Mutations in an antibody Fv directed at Prauserella WhiB

Target, the transcriptional regulator WhiB from Prauserella (possibly a single domain): MMPADWRLSAACRGHKDADLFFAPQTPVNVERALEICHDCPVQADCADEALTARIEHGIWGGLTEDDRAAIWRHELWEAAQTR

Starting Fv: VH: DVQLQESGPSLVKPSQTLSLTCSVTGDTSNDPFYSWIRKFPGNRLEYMGYVLVSGRTLYNPSLKSRISITRDTSKNQYYLDLNSVTTEDTATYYCANSYLDYWGQGTLVTVSA VL: DIVLTQSPATLSVTPGNSVSLSCRASQSVGTRLHWYQQKSHESPRLLIKFASKLESGIPSRFSGSGSGTDFTLSINSVETEDFGMYFCQQDANSRYTFGGGTKLEIK

A model of the two together, with the target as the first chain:
């Protein structure tokens, strides 16, 4: 069972931090969010949760919306190869 | 600080599978994934793909039919398999963390009959 | 794929002089453009992240600028230890690519 604390560290750290991670992904906003994620002790857990739950919006575990979409597209490609 | 080190054979014959191991040691890394990169003769760098700690992967499309990147989290090791190699796969192979700020020393793999 | 074009291919400089290296992207990468140094027989070393942020432990004579498609790495007062290859790298999309490199050599 995943510890509840990691969700608060990445996605729910105060309203200010939450606003940045769901703000428009301009170059400045992405840079700021990724810097926070770089130092996050639960970065890998956060990334895995967003990918598993198919969370389309926001920056999670150092992964932008485009990063996660690319991983999901790759998974579809892999599944198609096994037919 | 995180340390990475590549290991595996330095010589592989054409049509065989090139298999390399990346061993990650040092402070526990919170990186979400680990990457493989290679440098060809002539200084061209190519990003090959990565594997997330969870096991999900993303591969360079030019390699998709031949590449497999896997991991064993209990050993903190990450593996590269490149199938059906040719002499054009001769390169120095590196593993690196997700932010590409820590790299292994690199291992030269020569593909030759 | 986003093509990163570095120029010049080779740059000869006398130690003590300053230089600028160019990296141009075929489409915007925002500020997700990073600079690496690679000396002979060594692994790449991260110098500048996010176009302009100096990596910890890198001498302050290195600096980066630019956004979008045009980026510059500057070395103020080149030292003999700075000779080697310099690469730019983008991660703005999941198809990470590197530039072709600039060789910095002694004049």
């Amino acid at each position: 069972m995943m510890p509840a604390d990691w969700r608060l560290s990445a996605a729910c750290r105060g309203h200010k931090d939450a606003d940045l991670f769901f703000a428009p992904q301009t170059p400045v906003n992405v840079e700021r969010a990724l810097e926070i994620c770089h130092d996050c002790p639960v970065q890998a857990d956060c990334a895995d949760e967003a990918l598993t739950a198919r969370i389309e919006h926001g920056i999670w575990g150092g992964l932008t919306e485009d990063d996660r979409a690319a991983i999901w597209r790759h998974e579809l490609w892999e599944a198609a190869q096994t037919r | 600080d995180v340390q990475l080190q590549e290991s595996g054979p330095s010589l592989v014959k054409p049509s065989q599978t090139l298999s390399l191991t990346c061993s990650v040691t040092g402070d526990t890394s919170n990186d979400p994934f680990y990457s493989w990169i290679r440098k060809f003769p002539g200084n061209r760098l190519e990003y090959m793909g990565y594997v997330l700690v969870s096991g999900r992967t993303l591969y360079n499309p030019s390699l998709k039919s031949r590449i497999s990147i896997t991991r064993d989290t209990s050993k903190n090791q990450y593996y590269l398999d490149l199938n059906s190699v040719t002499t054009e796969d001769t390169a120095t192979y590196y593993c690196a963390n997700s932010y590409l700020d820590y790299w292994g020393q690199g291992t030269l793999v020569t593909v030759s009959a | 794929d986003i093509v990163l074009t570095q120029s010049p291919a080779t740059l000869s400089v006398t130690p003590g002089n300053s230089v600028s290296l160019s990296c141009r992207a075929s489409q915007s990468v925002g500020t997700r453009l990073h600079w690496y140094q690679q000396k002979s027989h060594e692994s790449p070393r991260l110098l500048i992240k996010f176009a302009s942020k100096l990596e910890s432990g890198i001498p302050s004579r290195f600096s980066g600028s630019g956004s979008g498609t045009d980026f510059t790495l500057s070395i103020n007062s080149v030292e003999t230890e700075d000779f080697g290859m310099y690469f730019c790298q983008q991660d703005a999309n999941s198809r990470y690519t590197f530039g072709g490199g600039t060789k910095l050599e002694i004049k």

The site is largely helical and acidic. The light chain meets target E31, L34 and E35, heavy CDR-H1 and CDR-H3 cover H38 to Q43, and CDR-H2 reaches D48 to T52 and A70 to E78. Binder residues are labeled heavy or light, and unlabeled residues belong to the target. Numbering is sequential along each chain. All structures are modeled, so every binding effect is a prediction rather than a measurement.

The first mutant, heavy S54Y with heavy R56E, seems to hurt predicted binding severely. At the start, heavy S54 rests against D48, while heavy R56 touches L51 and I71, hydrogen-bonds to T52 and forms a salt bridge with E75. The mutant cannot be placed reliably, but glutamate may be repelled here and tyrosine may crowd the site.

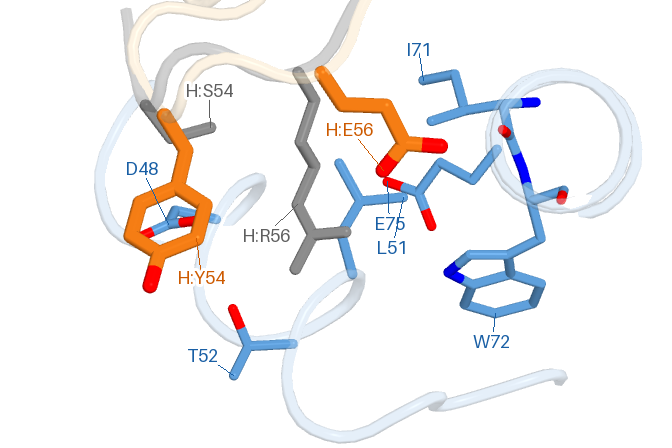
Heavy R56E and S54Y overlaid on the earlier pose near D48, T52 and E75, with old side chains gray, new ones orange and target residues blue. Each close-up shows one of several predicted models, with close polar atoms joined by dashes; only those that persist from model to model count as bonds in the text.

After heavy S54T and light S94A, the binder is expected to lose much affinity relative to the start. The heavy serine contacts D48, and the light one only grazes D67 and A70. No dependable pose emerges to explain why such modest changes cost so much.

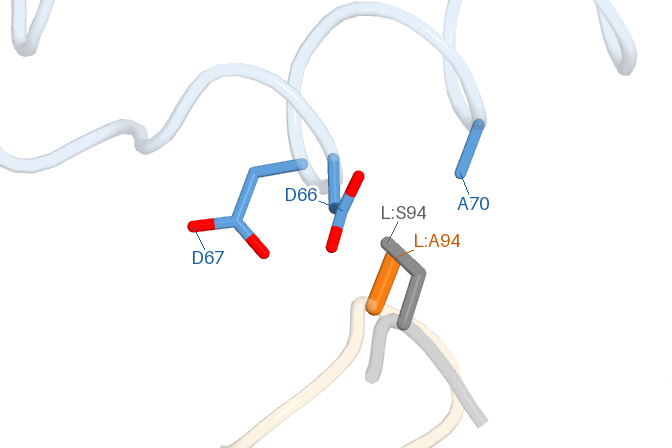
Light S94A overlaid on the earlier pose near D66, D67 and A70.

Set against the start, heavy Y99F with light S94F is far inferior in modeled binding. Heavy Y99 lies against H38 and Q43 and hydrogen-bonds to the latter. Losing its hydroxyl could matter, as could a bulky ring at light 94, but the mutant's placement is uncertain.

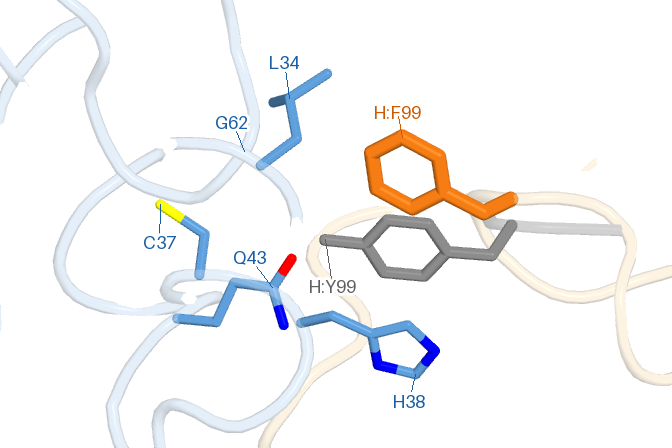
Heavy Y99F overlaid on the earlier pose near H38 and Q43.

The outcome of heavy N30R with heavy Y99R is a predicted gain in binding. Heavy 30 keeps its P41 contact, moves its hydrogen bond from the C40 backbone to that of D39, and now leans on D39. Heavy 99 trades its Q43 contacts for a hydrogen bond to the H38 backbone. Positive charge plausibly suits this acidic target, although neither arginine is tested alone. Both are carried forward.

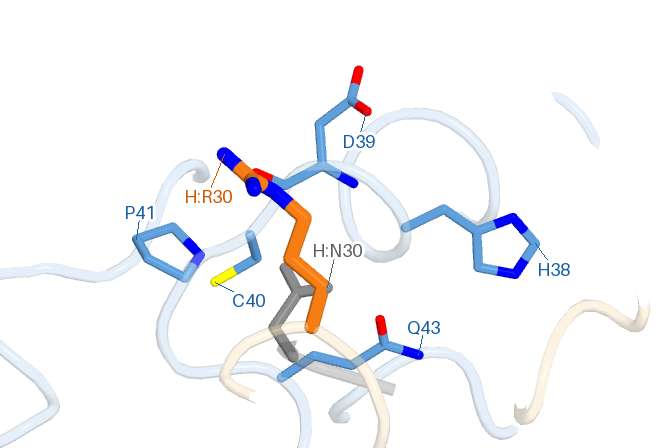
Heavy N30R beside D39, C40 and P41.

In the models, heavy S29I with heavy Y59S appears to compromise binding relative to the two-arginine design. Isoleucine loses the contact that heavy S29 makes with P41. Serine at heavy 59 keeps a backbone hydrogen bond to H74 and adds another bond, which may not repay the lost packing of the tyrosine ring.

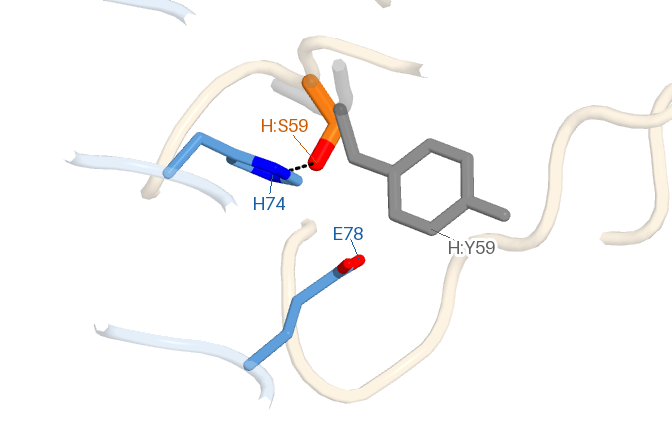
Heavy Y59S beside H74 and E78.

The binder with heavy S29G and heavy L58M is predicted to outbind the best design so far. Methionine retains leucine's contacts with I71 and H74 and also reaches A70. Glycine only skims P41 and A44, but neighboring heavy R30 gains a backbone-to-backbone hydrogen bond with A44. A more pliable loop, a longer nonpolar side chain or both may be responsible, and both mutations stay.

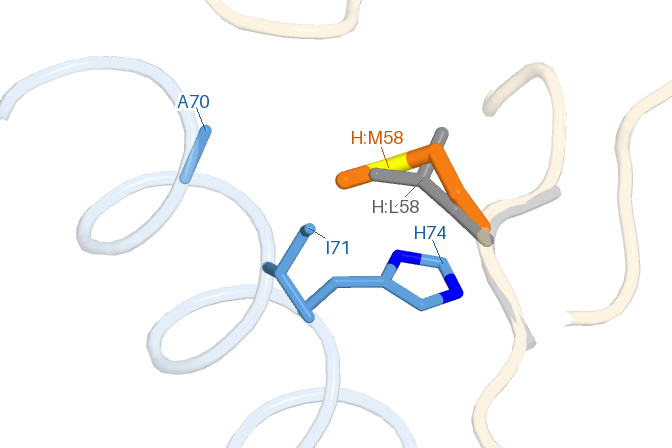
Heavy L58M beside A70, I71 and H74.

Combining heavy R30V, heavy Y59Q and light F50N seems to hurt computed binding badly. Beforehand, heavy R30 touches C40 and P41, heavy Y59 touches H74 and E78, and light F50 spans E31, L34, E35 and H38. Smaller side chains probably thin all three patches, though no trustworthy pose shows this.

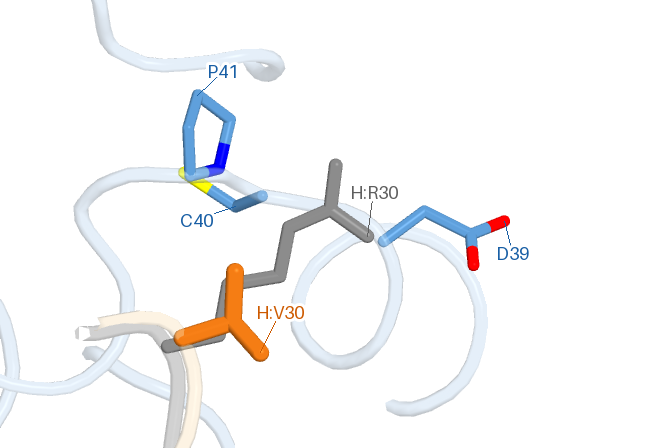
Heavy R30V overlaid on the earlier pose near D39, C40 and P41.

After heavy M58F, light R32L and light K53P, predicted affinity falls far below that of the best design so far. The light mutations remove the charges that pair light R32 with D67 and light K53 with E31 and E35. A rigid ring may also fit A70, I71 and H74 less well than methionine. The new contacts are unresolved.

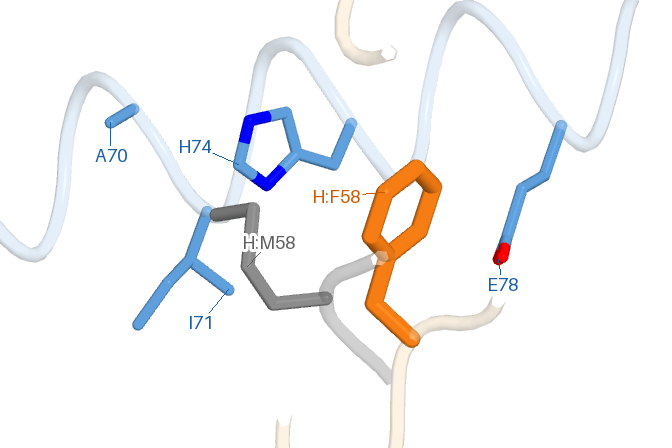
Heavy M58F beside A70, I71 and H74.

Compared with the best design so far, heavy D31E with light D91S is much inferior in modeled binding. Before and after, heavy 31 scarcely meets A44 and light 91 scarcely meets D67. Elsewhere, light F50 loses H38, and the E35 salt bridge passes from light K53 to light K49. These shifts do not readily explain so large a loss.

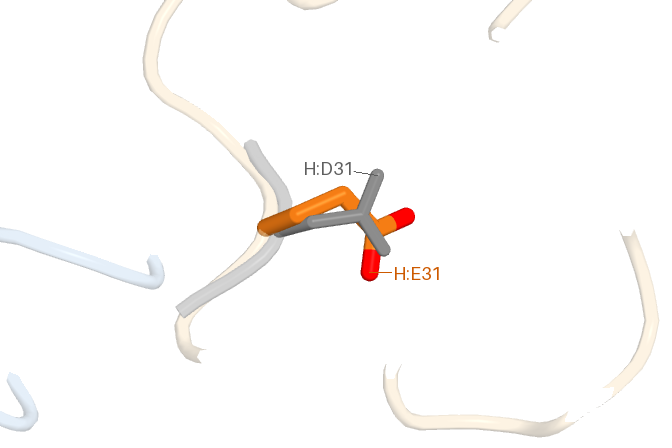
Heavy D31E, with no target residue near enough to draw.

The predicted outcome of heavy D31N with light T31I is no real change in binding. Light 31 exchanges a hydrogen bond to E31 for packing against P27 and E31. Heavy 31 stays marginal, while heavy G29 gains backbone bonds to Q43 and A44 and heavy R30 loses its bond to A44. Gains and losses may cancel, and neither mutation is kept.

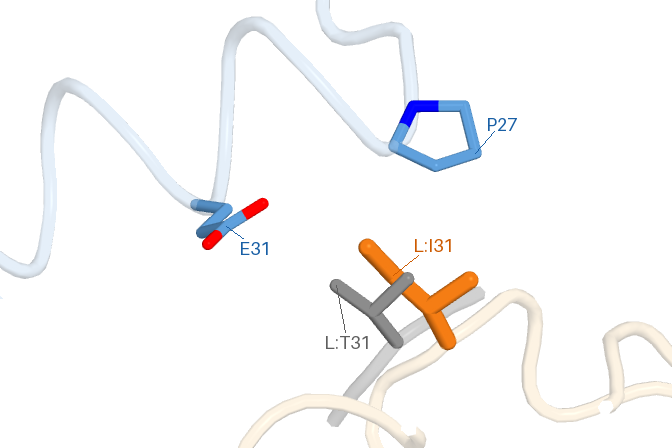
Light T31I beside P27 and E31.

By computation, heavy S54D, heavy R56Q and light K53N together appear to compromise binding greatly. Aspartate puts a negative charge where serine hydrogen-bonds to D48, and the neutral amides cannot replace the salt bridges to E75, E31 and E35. A poorer charge match is a likely cause, although the pose is unreliable.

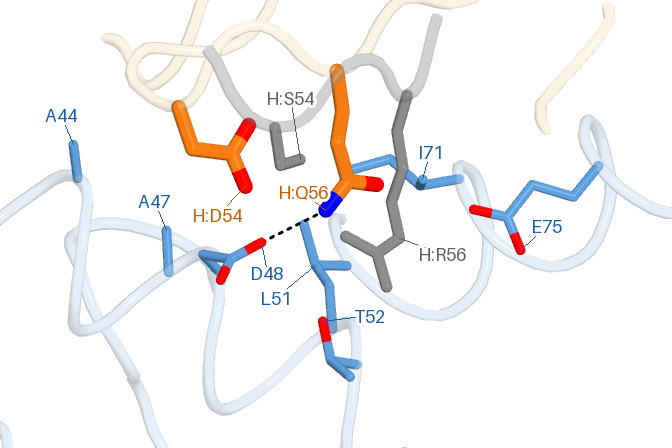
Heavy R56Q and S54D beside D48, L51, T52 and E75.

The binder with heavy G29P, P32G and Y59R is expected to underperform the best design so far by a wide margin. Heavy R59 forms a salt bridge with E78 but loses the tyrosine's packing. Heavy G32 gives up Q43 and A44, heavy P29 merely brushes C40, and heavy R30 loses P41 and its bond to A44. Relocating the proline may distort CDR-H1.

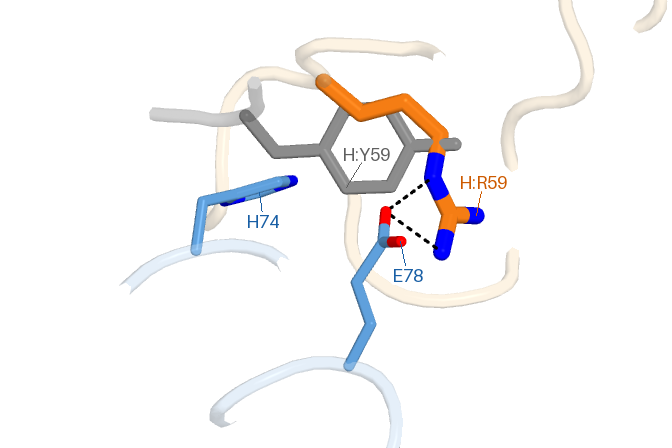
Heavy Y59R beside H74 and E78.

Heavy R56K with heavy Y59P seems to hurt predicted binding. Lysine preserves the E75 salt bridge but loses L51 and T52, suggesting that arginine supplies more than charge. Proline still touches H74, but it has no backbone NH, and both the hydrogen bond to H74 and the E78 contact disappear.

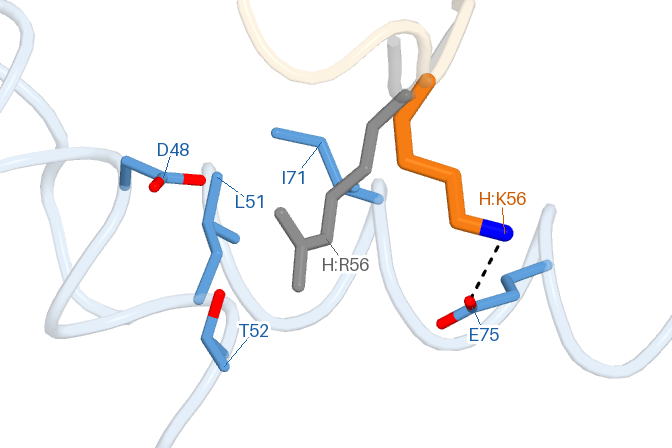
Heavy R56K beside L51, T52 and E75.

After heavy D31N, L52D and Y59R, the binder shows a computed gain in affinity over the best design so far. Heavy R59 keeps the backbone bond to H74 and both lies along E78 and pairs with its charge. Heavy N31 hardly touches A44, yet heavy G29 again bonds to the Q43 and A44 backbones, as in the earlier mutant containing heavy D31N. Heavy 52 moves from a faint L51 contact to a seemingly unfavorable like-charge approach to D48. Heavy D31N and Y59R each occur earlier without a gain, so no single mutation can be credited. All three are kept.

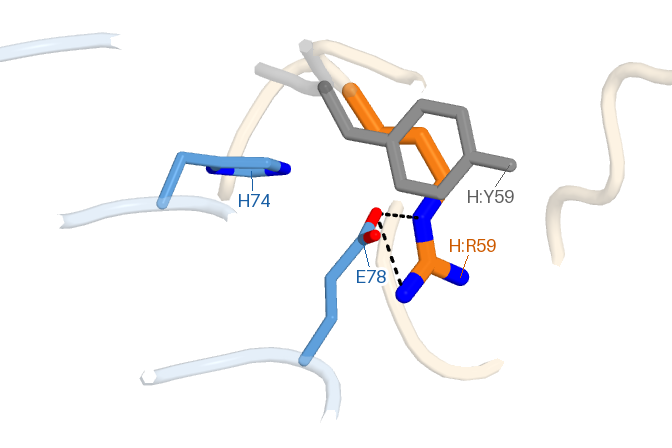
Heavy Y59R beside H74 and E78.

Set against this updated design, heavy V53Y with light S94N is far inferior in predicted binding. Heavy V53 sits against D48, and light S94 contacts D67 and I71, with a backbone hydrogen bond to D67. Larger side chains may not fit these spots, but the mutant has no reliable placement.

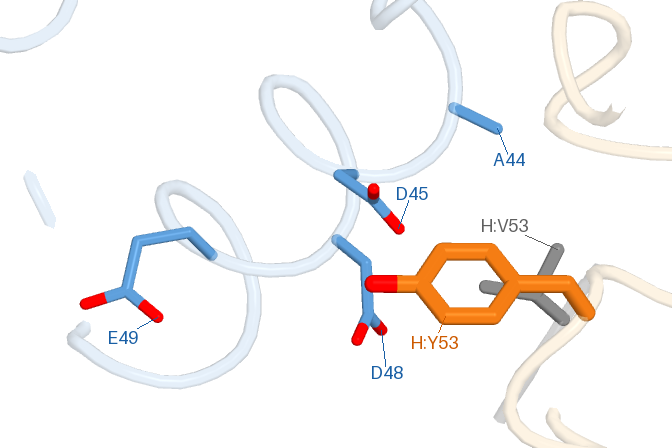
Heavy V53Y overlaid on the earlier pose near A44, D45, D48 and E49.

The best design overall carries heavy S29G, N30R, D31N, L52D, L58M, Y59R and Y99R, with the light chain unchanged. Its interface is modeled with confidence, and it is predicted to bind far better than the start.

Final Fv: VH: DVQLQESGPSLVKPSQTLSLTCSVTGDTGRNPFYSWIRKFPGNRLEYMGYVDVSGRTMRNPSLKSRISITRDTSKNQYYLDLNSVTTEDTATYYCANSRLDYWGQGTLVTVSA VL: DIVLTQSPATLSVTPGNSVSLSCRASQSVGTRLHWYQQKSHESPRLLIKFASKLESGIPSRFSGSGSGTDFTLSINSVETEDFGMYFCQQDANSRYTFGGGTKLEIK

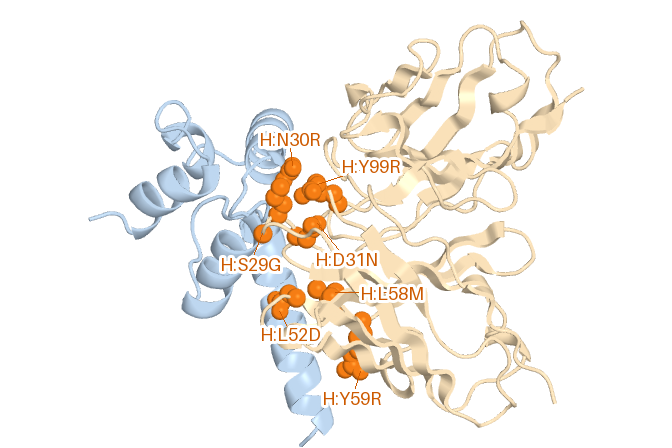
The final complex, with the target pale blue, the binder pale orange and side chains that differ from the start as orange spheres.

The predictions favor positive side chains facing the target's acids: heavy R30 at D39, heavy R56 at D48, heavy R59 at E78, light R32 at D67 and light K53 at E31 and E35. Packing comes from flexible, nonpolar heavy M58 on I71 and H74, aromatic light F50 along E31 to H38, and heavy R99 on H38. In CDR-H1, the favored combination is glycine at heavy 29 for backbone bonding and proline at heavy 32 against Q43, A44 and A47. Because mutations come in groups, the cautions are tentative. The models disfavor replacing heavy R56, removing the light chain's salt bridges, enlarging heavy 53, heavy 54 or light 94, placing proline at heavy 29 or 59, and combining heavy D31E with light D91S.